# Reading a minibinder's interface with a peptidase M10 domain

The starting design is a helical minibinder of 71 residues, resting its first and fourth helices against a peptidase M10 metallopeptidase domain-containing protein from an Acidobacteriota bacterium. All structures and outcomes here are computed, not measured in an assay.

Target: MTLGAGRAEADGKAVIGQVRLYSPYATTVDRALKGARQRLARPGCQRVFSDFHDAAGRPLQEELERMGATGEEFLGELLFYDGSEGDRCLRGATLAYTFPGSRVVFVCAAEFARSARHDPFLTEAALIHESLHSLGLGENPPTSAAITARVMSRCRQ

Starting design: SDSPLQRKIYELAKKVNNGSKKMTDQDKEDVKNEVGDGEELKKLGDNLMKAEPKEEVAATLLEILDALKKQ

Predicted complex (target, then binder):
């Protein structure tokens, strides 16, 4: 680990995804990211990108095809920053959040780390959930819980 | 290590995301001018000018930061 602006940055392990949490939680997020990518290597889990649509009504899978990427590759190119001081993290049991269309995922580091200790699959599902937002999925509708439930249904196996 | 500009952008994004700073149009224009005119940075600067709400502003600043680090 290096100190200063890059402290807690995952050395060599962030080459695919840029984990930028400056804390011991960076390793926890990096581990969950690797797990999430392993799940997205499976065809069943990949189907989740066809279950949801962007604001124009296009399946998210079409955006992946347009950019020439798999969902796994796309997830590995997102930027993960500490969002712990943001309103969304302070309001409750949020693990992460993303503005639709953005490559930036804000991680609620303490809640994420807590959940990773007892339910690693949930943290992996949360990262896949956020990648759907990065591809243009809004919320309300669908609810955040409904999105997570579909991700977990597709990606458990 | 981060440059002074990179650190400034990161700290600004943190303040915007936690609500302790609300960027005015002038603040956004200042950032856009400071980060320069590369093709990606020009596009992100234009996105910053249009960004709402605060989470979008913060995320755009962090995309700008990533672009600066790639130079």
């Amino acid at each position: 680990m290096t100190l200063g602006a890059g402290r807690a940055e995952a050395d060599g392990k962030a080459v695919i995804g840029q984990v930028r949490l400056y804390s011991p939680y960076a390793t926890t997020v990096d581990r969950a990211l690797k797990g999430a990518r392993q799940r997205l290597a499976r065809p069943g889990c990949q189907r989740v990108f066809s279950d949801f649509h962007d604001a124009a009504g296009r399946p998210l899978q079409e955006e992946l095809e347009r950019m020439g990427a798999t969902g796994e590759e796309f997830l590995g190119e997102l930027l993960f920053y500490d969002g712990s001081e943001g309103d969304r993290c302070l309001r409750g049991a949020t693990l992460a959040y993303t503005f639709p269309g953005s490559r930036v995922v804000f991680v609620c580091a303490a809640e994420f780390a807590r959940s990773a200790r007892h339910d690693p699959f949930l943290t992996e599902a949360a990262l896949i959930h956020e990648s759907l937002h990065s591809l243009g999925l809004g919320e309300n509708p669908p609810t955040s819980a409904a999105i997570t439930a579909r991700v977990m249904s597709r990606c458990r196996q | 290590s981060d440059s002074p500009l990179q650190r400034k952008i990161y700290e600004l994004a943190k303040k915007v995301n936690n609500g302790s700073k609300k960027m005015t149009d002038q603040d956004k224009e200042d950032v856009k001018n400071e980060v320069g005119d590369g093709e990606e940075l020009k596009k992100l600067g234009d996105n910053l000018m249009k960004a709402e709400p605060k989470e979008e502003v913060a995320a755009t600043l962090l995309e700008i930061l990533d672009a600066l680090k790639k130079q």

On helix 4, the binder's A59 lies against target V104, and L62 against the strand residues Y81, V104 and F106. Binder E63 hydrogen-bonds to the backbone of target R103, while D66 forms salt bridges with target R20 and R103. From helix 1, N17 and N18 hydrogen-bond to target Y97 and E85, respectively.

## N18S, A59V and L62F

Is this variant predicted to bind more or less avidly than the starting design? Far less avidly.

It has no reliable placement on the target. Serine shortens the side chain that reached target E85, while valine and phenylalanine add bulk facing target V104. Crowding is plausible, but the swaps cannot be judged separately. The starting design stays.

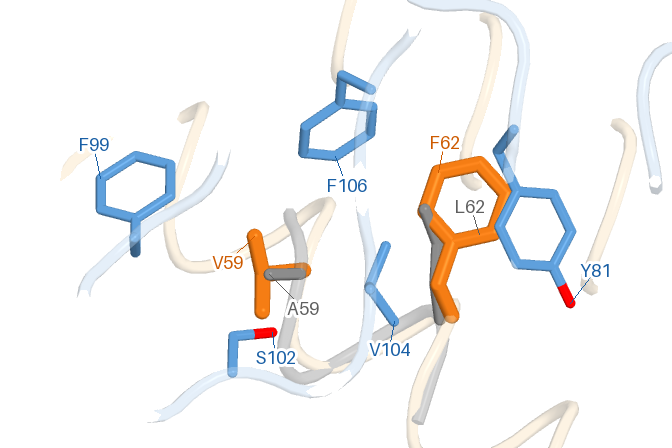
L62F and A59V beside target Y81, V104 and F106, with old side chains gray, new ones orange and target residues blue. Here and below, any dashes link polar atoms that lie close in one sampled model; the text goes by what most predictions agree on, which may be fewer bonds.

## N17S and E56G

Is this pair an upgrade for predicted binding? No, it's a downgrade.

Binder N17 hydrogen-bonded to target Y97 and leaned on F106, but the shorter serine only grazes them. Glycine at 56 gives up most of the contact with target F99. Either loss could explain the decline, and neither swap is kept.

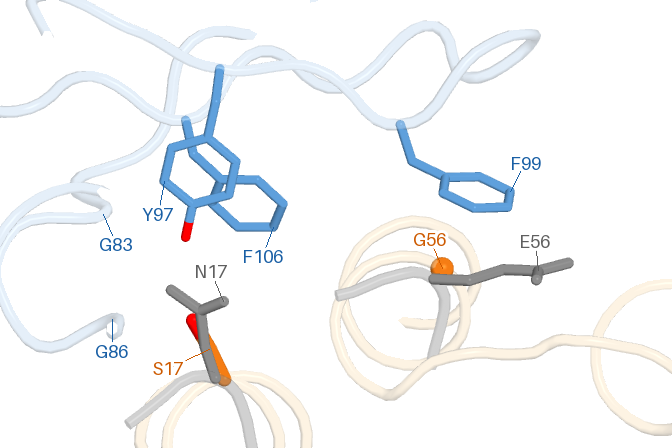
N17S and E56G near target Y97, F99 and F106.

## E56Q, A59G and E63D

Is predicted binding lost with these swaps? Yes, it declines sharply.

The variant finds no convincing position. The original residues touched target F99, V104 and the R103 backbone, respectively. Glycine removes a packing methyl group and tends to loosen helices, and aspartate has less reach than glutamate, though neither effect is isolated. All are dropped.

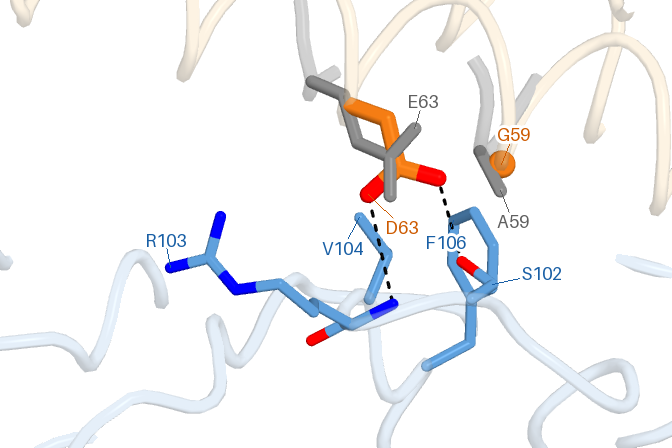
E63D and A59G near target S102, R103 and V104.

## A59H, L62I and E63T

How do these swaps alter modelled recognition of the target? It worsens greatly.

No dependable complex emerges. Histidine puts a ring where alanine met target V104, isoleucine reshapes the neighbouring hydrophobic contact, and threonine may be too short to reach the target's R103 backbone. The starting design remains the best design so far.

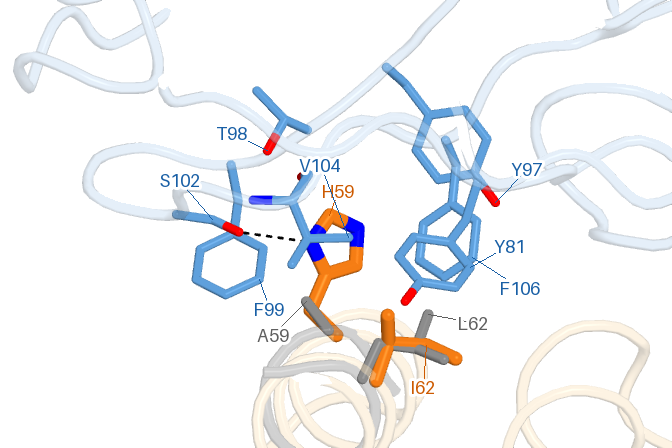
A59H and L62I beside target Y81, F99, V104 and F106.

## L62Q

Is predicted binding gained or reduced with L62Q? Reduced, by a wide margin.

This swap alone leaves the binder's placement uncertain. Leucine covered target Y81, V104 and F106, whereas glutamine brings an amide that is costly to bury without hydrogen-bond partners. The patch appears to need a nonpolar side chain, and leucine stays.

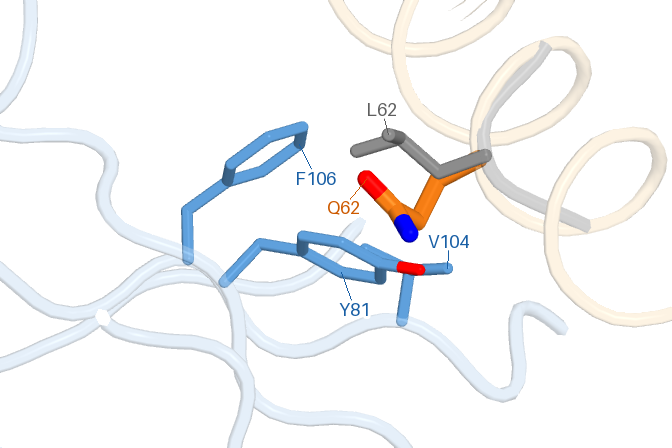
L62Q laid onto the earlier design's pose, beside target Y81, V104 and F106.

## A59V

Should we expect the A59V variant to bind more or less avidly? Much less avidly.

Valine adds just two methyl groups, yet the binder no longer settles convincingly. Alanine probably sits too close to target V104 to leave room for branching. This swap could by itself account for the result with N18S and L62F, and it is discarded.

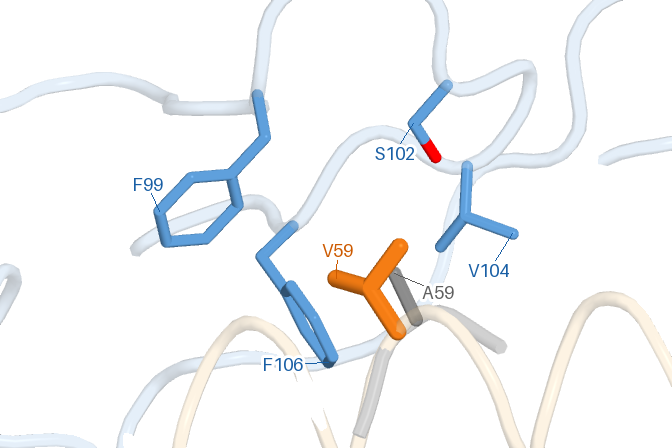
A59V among target F99, S102, V104 and F106.

## L62I

Is L62I a predicted upgrade on the best design so far? No, it's a step down.

Isoleucine still meets target Y81, V104 and F106 and adds V19, while binder A59 gains F106. However, binder P53 leaves target F99, E63 loses its bond to the R103 backbone, and D66 loses its salt bridge to R20. Branching nearer the backbone may seat the helix differently, so shape seems to matter as well as hydrophobicity. Leucine is retained.

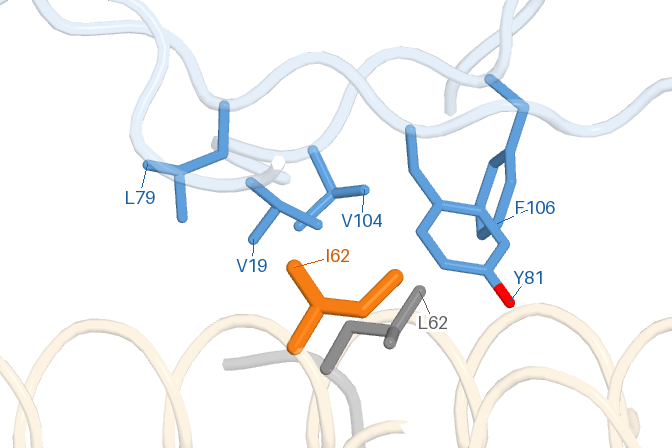
L62I beside target V19, Y81, V104 and F106.

## N17H and V57I

Is predicted binding lost with this pair? No, it's gained.

Histidine keeps the hydrogen bond to target Y97 and the contact with F106, and also lies against G83. Its ring offers both polar atoms and a flat packing face. Position 57 has no lasting target contact with either side chain.

The binder shifts, bringing A59 onto target F106 but also breaking D66's salt bridge to target R20 and moving E55 near the like-charged target D87. Histidine is the likelier contributor, although it is not tested alone. Both swaps enter the best design so far.

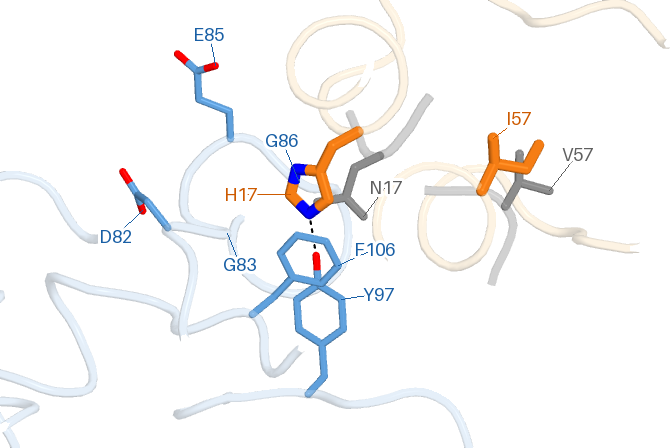
N17H and V57I, with target G83, Y97 and F106.

## K69R

What does K69R do to modelled recognition? It improves it.

The lysine on helix 4 sat near the similarly positive target R20. Arginine remains near R20 but also forms a salt bridge with D11 in a target loop. Its longer reach and broad charged tip probably supply a partner that lysine missed. K69R is carried forward.

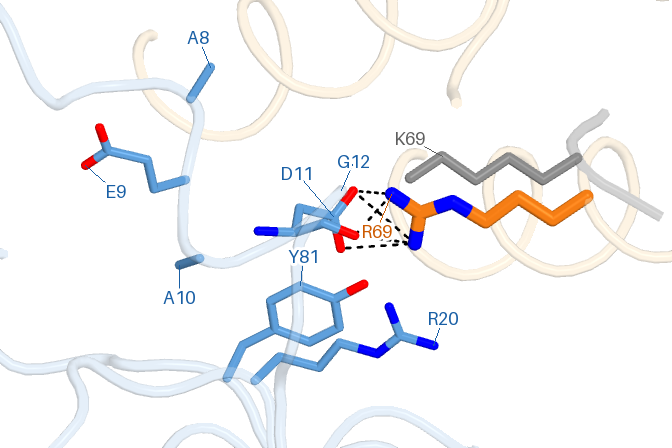
K69R near target D11 and R20.

## A58L

Is binding expected to be gained or reduced with A58L? Greatly reduced.

Alanine only brushed target F106, and leucine packs against it. But the binder shifts: H17 loses target Y97 and F106, and N18 loses its hydrogen bond to target E85. The added bulk on helix 4 seems to displace helix 1, so a new contact can cost more than it brings. Alanine stays.

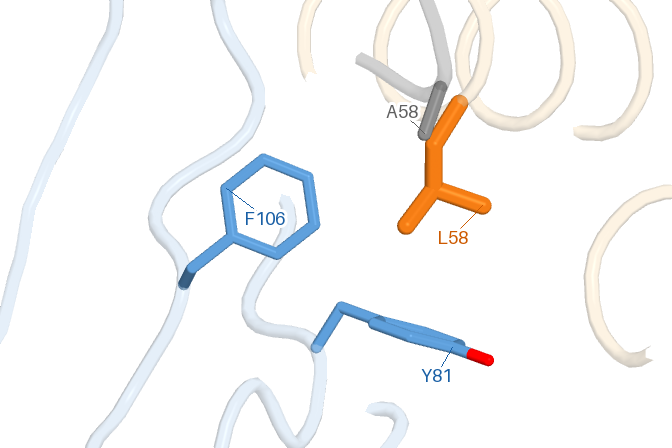
A58L beside target Y81 and F106.

## L62R and D66E

Is this variant predicted to bind more or less avidly than the best design so far? Far less avidly.

Its position on the target is unresolved. Arginine brings charge to the hydrophobic patch leucine covered, and glutamate lengthens the side chain that met target L79 and R103. Given L62Q, arginine is the likelier cause, but both swaps are dropped.

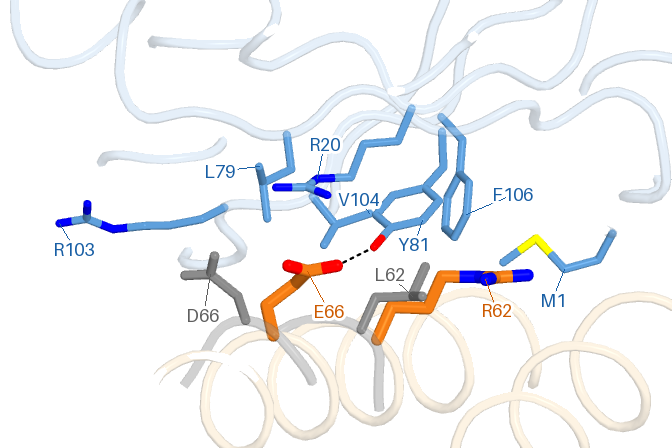
D66E and L62R near target L79, Y81, R103 and V104.

## P53L, E63R and L65H

Do these swaps upgrade predicted binding? No, they are a large downgrade.

Leucine at 53 loses proline's contact with target F99. Arginine at 63 lies against target R103 and V104 without glutamate's backbone hydrogen bond. Histidine at 65, where leucine made little contact, reaches target Y22 and hydrogen-bonds to Y81.

The binder moves and picks up other contacts, but E55 leaves target Y97, A59 leaves F106, and D66 loses its salt bridge to R103. These losses seem to outweigh the gains, and no swap is kept.

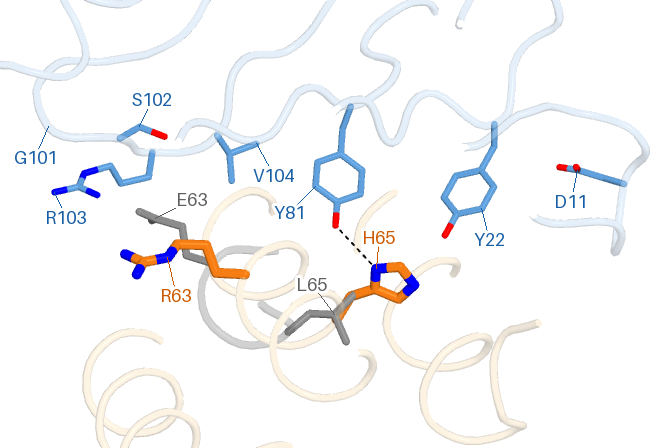
E63R and L65H near target Y22, Y81, R103 and V104.

## Y10F, N47K and K54P

Does predicted binding decline with these swaps? No, it rises.

Binder Y10 had come to rest on target D11. Without the hydroxyl, phenylalanine packs across target A10, D11, G12 and Y81. On helix 3, lysine at 47 reaches the target's G101 backbone, where asparagine had no lasting contact.

Proline at 54 gives up a salt bridge to target D87, but may steady the start of helix 4. Its neighbour E55 gains contact with target G86 and a hydrogen bond to Y97, and sheds its unfavourable charge pairing with D87. The credit cannot be divided, and all three swaps join the best design so far.

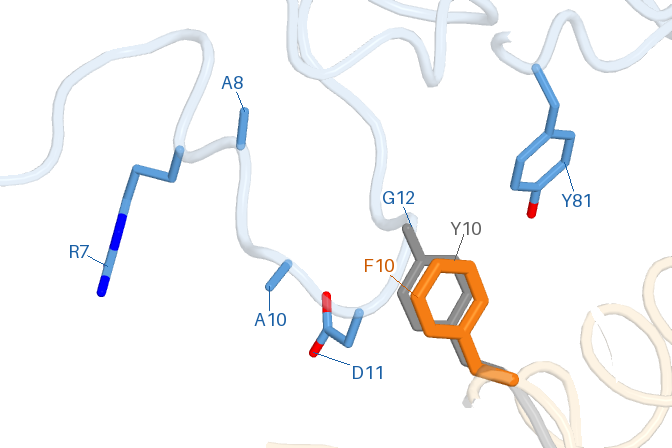
Y10F beside target A10, D11, G12 and Y81.

## K14A and N18L

How does this pair alter predicted recognition? It becomes much worse.

Alanine at 14 removes a faint contact with target A10. Leucine at 18 touches target E85 but cannot hydrogen-bond to it as asparagine did. Binder E55 and E63 also lose contact with target G86 and S102, respectively. A nonpolar group against a carboxylate is a plausible cause, though not isolated. Both swaps are dropped.

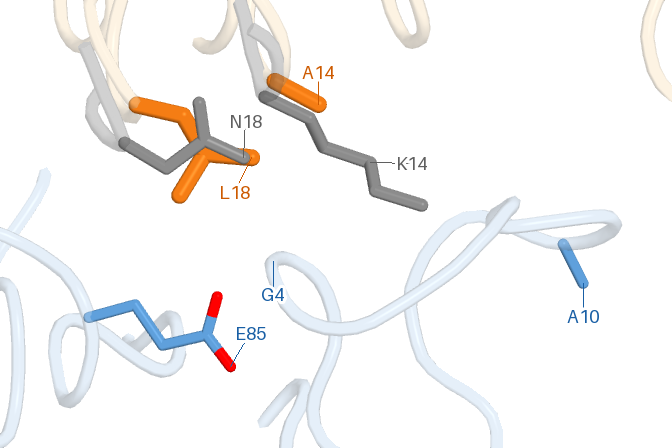
N18L and K14A near target A10 and E85.

## E40L, E55D and L65A

Is modelled binding gained or reduced with these swaps? Reduced.

Binder E55 lay along target G86, D87, Y97 and F99, hydrogen-bonding to Y97 and the backbones of D87 and R88. Aspartate keeps only Y97 and F99, suggesting that length matters. Position 40 loses a glancing contact with target R103, position 65 stays clear of the target, and binder F10 loses target D11. E55D is the clearest suspect, but none of the swaps is kept.

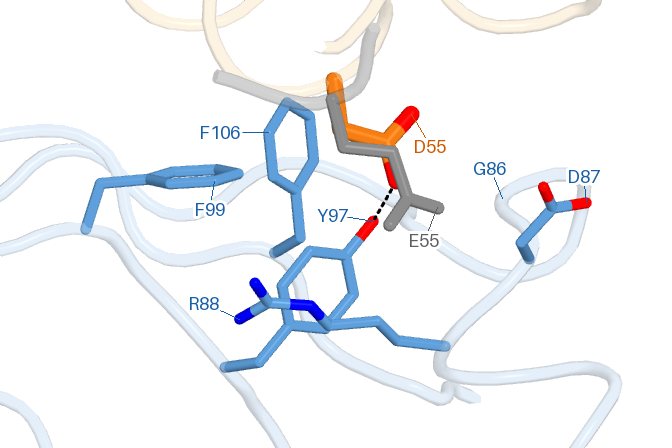
E55D beside target G86, D87, R88, Y97 and F99.

## E11W, H17W and K47Y

Would you expect this variant to bind more or less avidly? The prediction is far less avidly.

No trustworthy arrangement is found. Tryptophan may be too large for histidine's place by target G83, Y97 and F106, and tyrosine replaces the lysine that bonded to target G101. Binder E11 had only skimmed target A10. The cause remains uncertain, and the swaps are discarded.

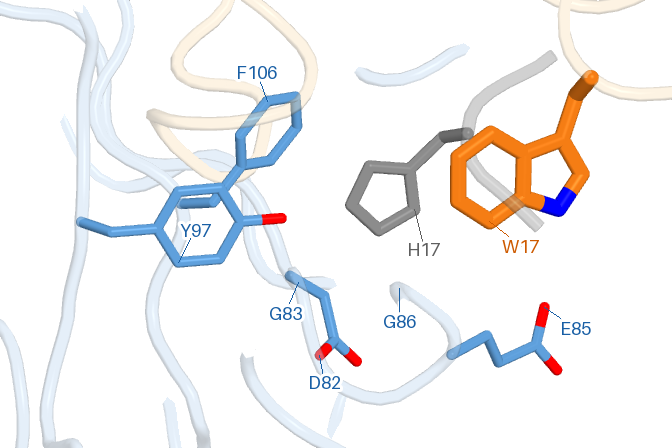
H17W laid onto the earlier design's pose, beside target G83, Y97 and F106.

## The resulting design

The best design overall carries Y10F, N17H, N47K, K54P, V57I and K69R. It is predicted to bind far better than the starting design, with a confidently modelled interface.

Final design: SDSPLQRKIFELAKKVHNGSKKMTDQDKEDVKNEVGDGEELKKLGDKLMKAEPPEEIAATLLEILDALRKQ

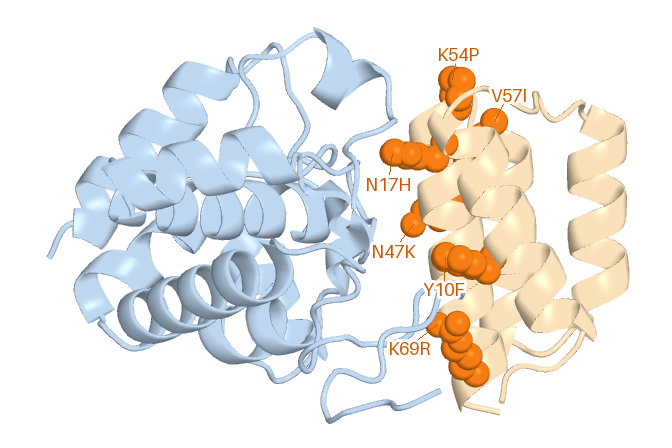
The whole final complex, with the target pale blue, the binder pale orange and side chains that differ from the start as orange spheres.

## What this target wants

The predictions favor a close hydrophobic fit over target Y81, V104 and F106. Single swaps support leucine at binder position 62 and small alanines at 58 and 59. They also favor arginine at 69, which in the final model hydrogen-bonds to the backbone of target D11.

Evidence for the surrounding positions comes from combined swaps. It favors phenylalanine at 10 against the target's A10 to G12 loop, histidine at 17 for target Y97, and asparagine at 18 for target E85. Long polar side chains reach the target's backbone: K47 to G101, E55 to D87 and R88, and E63 to R103. Binder E56 covers target F99, and D66 pairs with target R103.

The predictions argue against extra bulk at 58 or 59, against polarity or altered branching at 62 and, less certainly, against shortening or removing the side chains that hydrogen-bond around this core.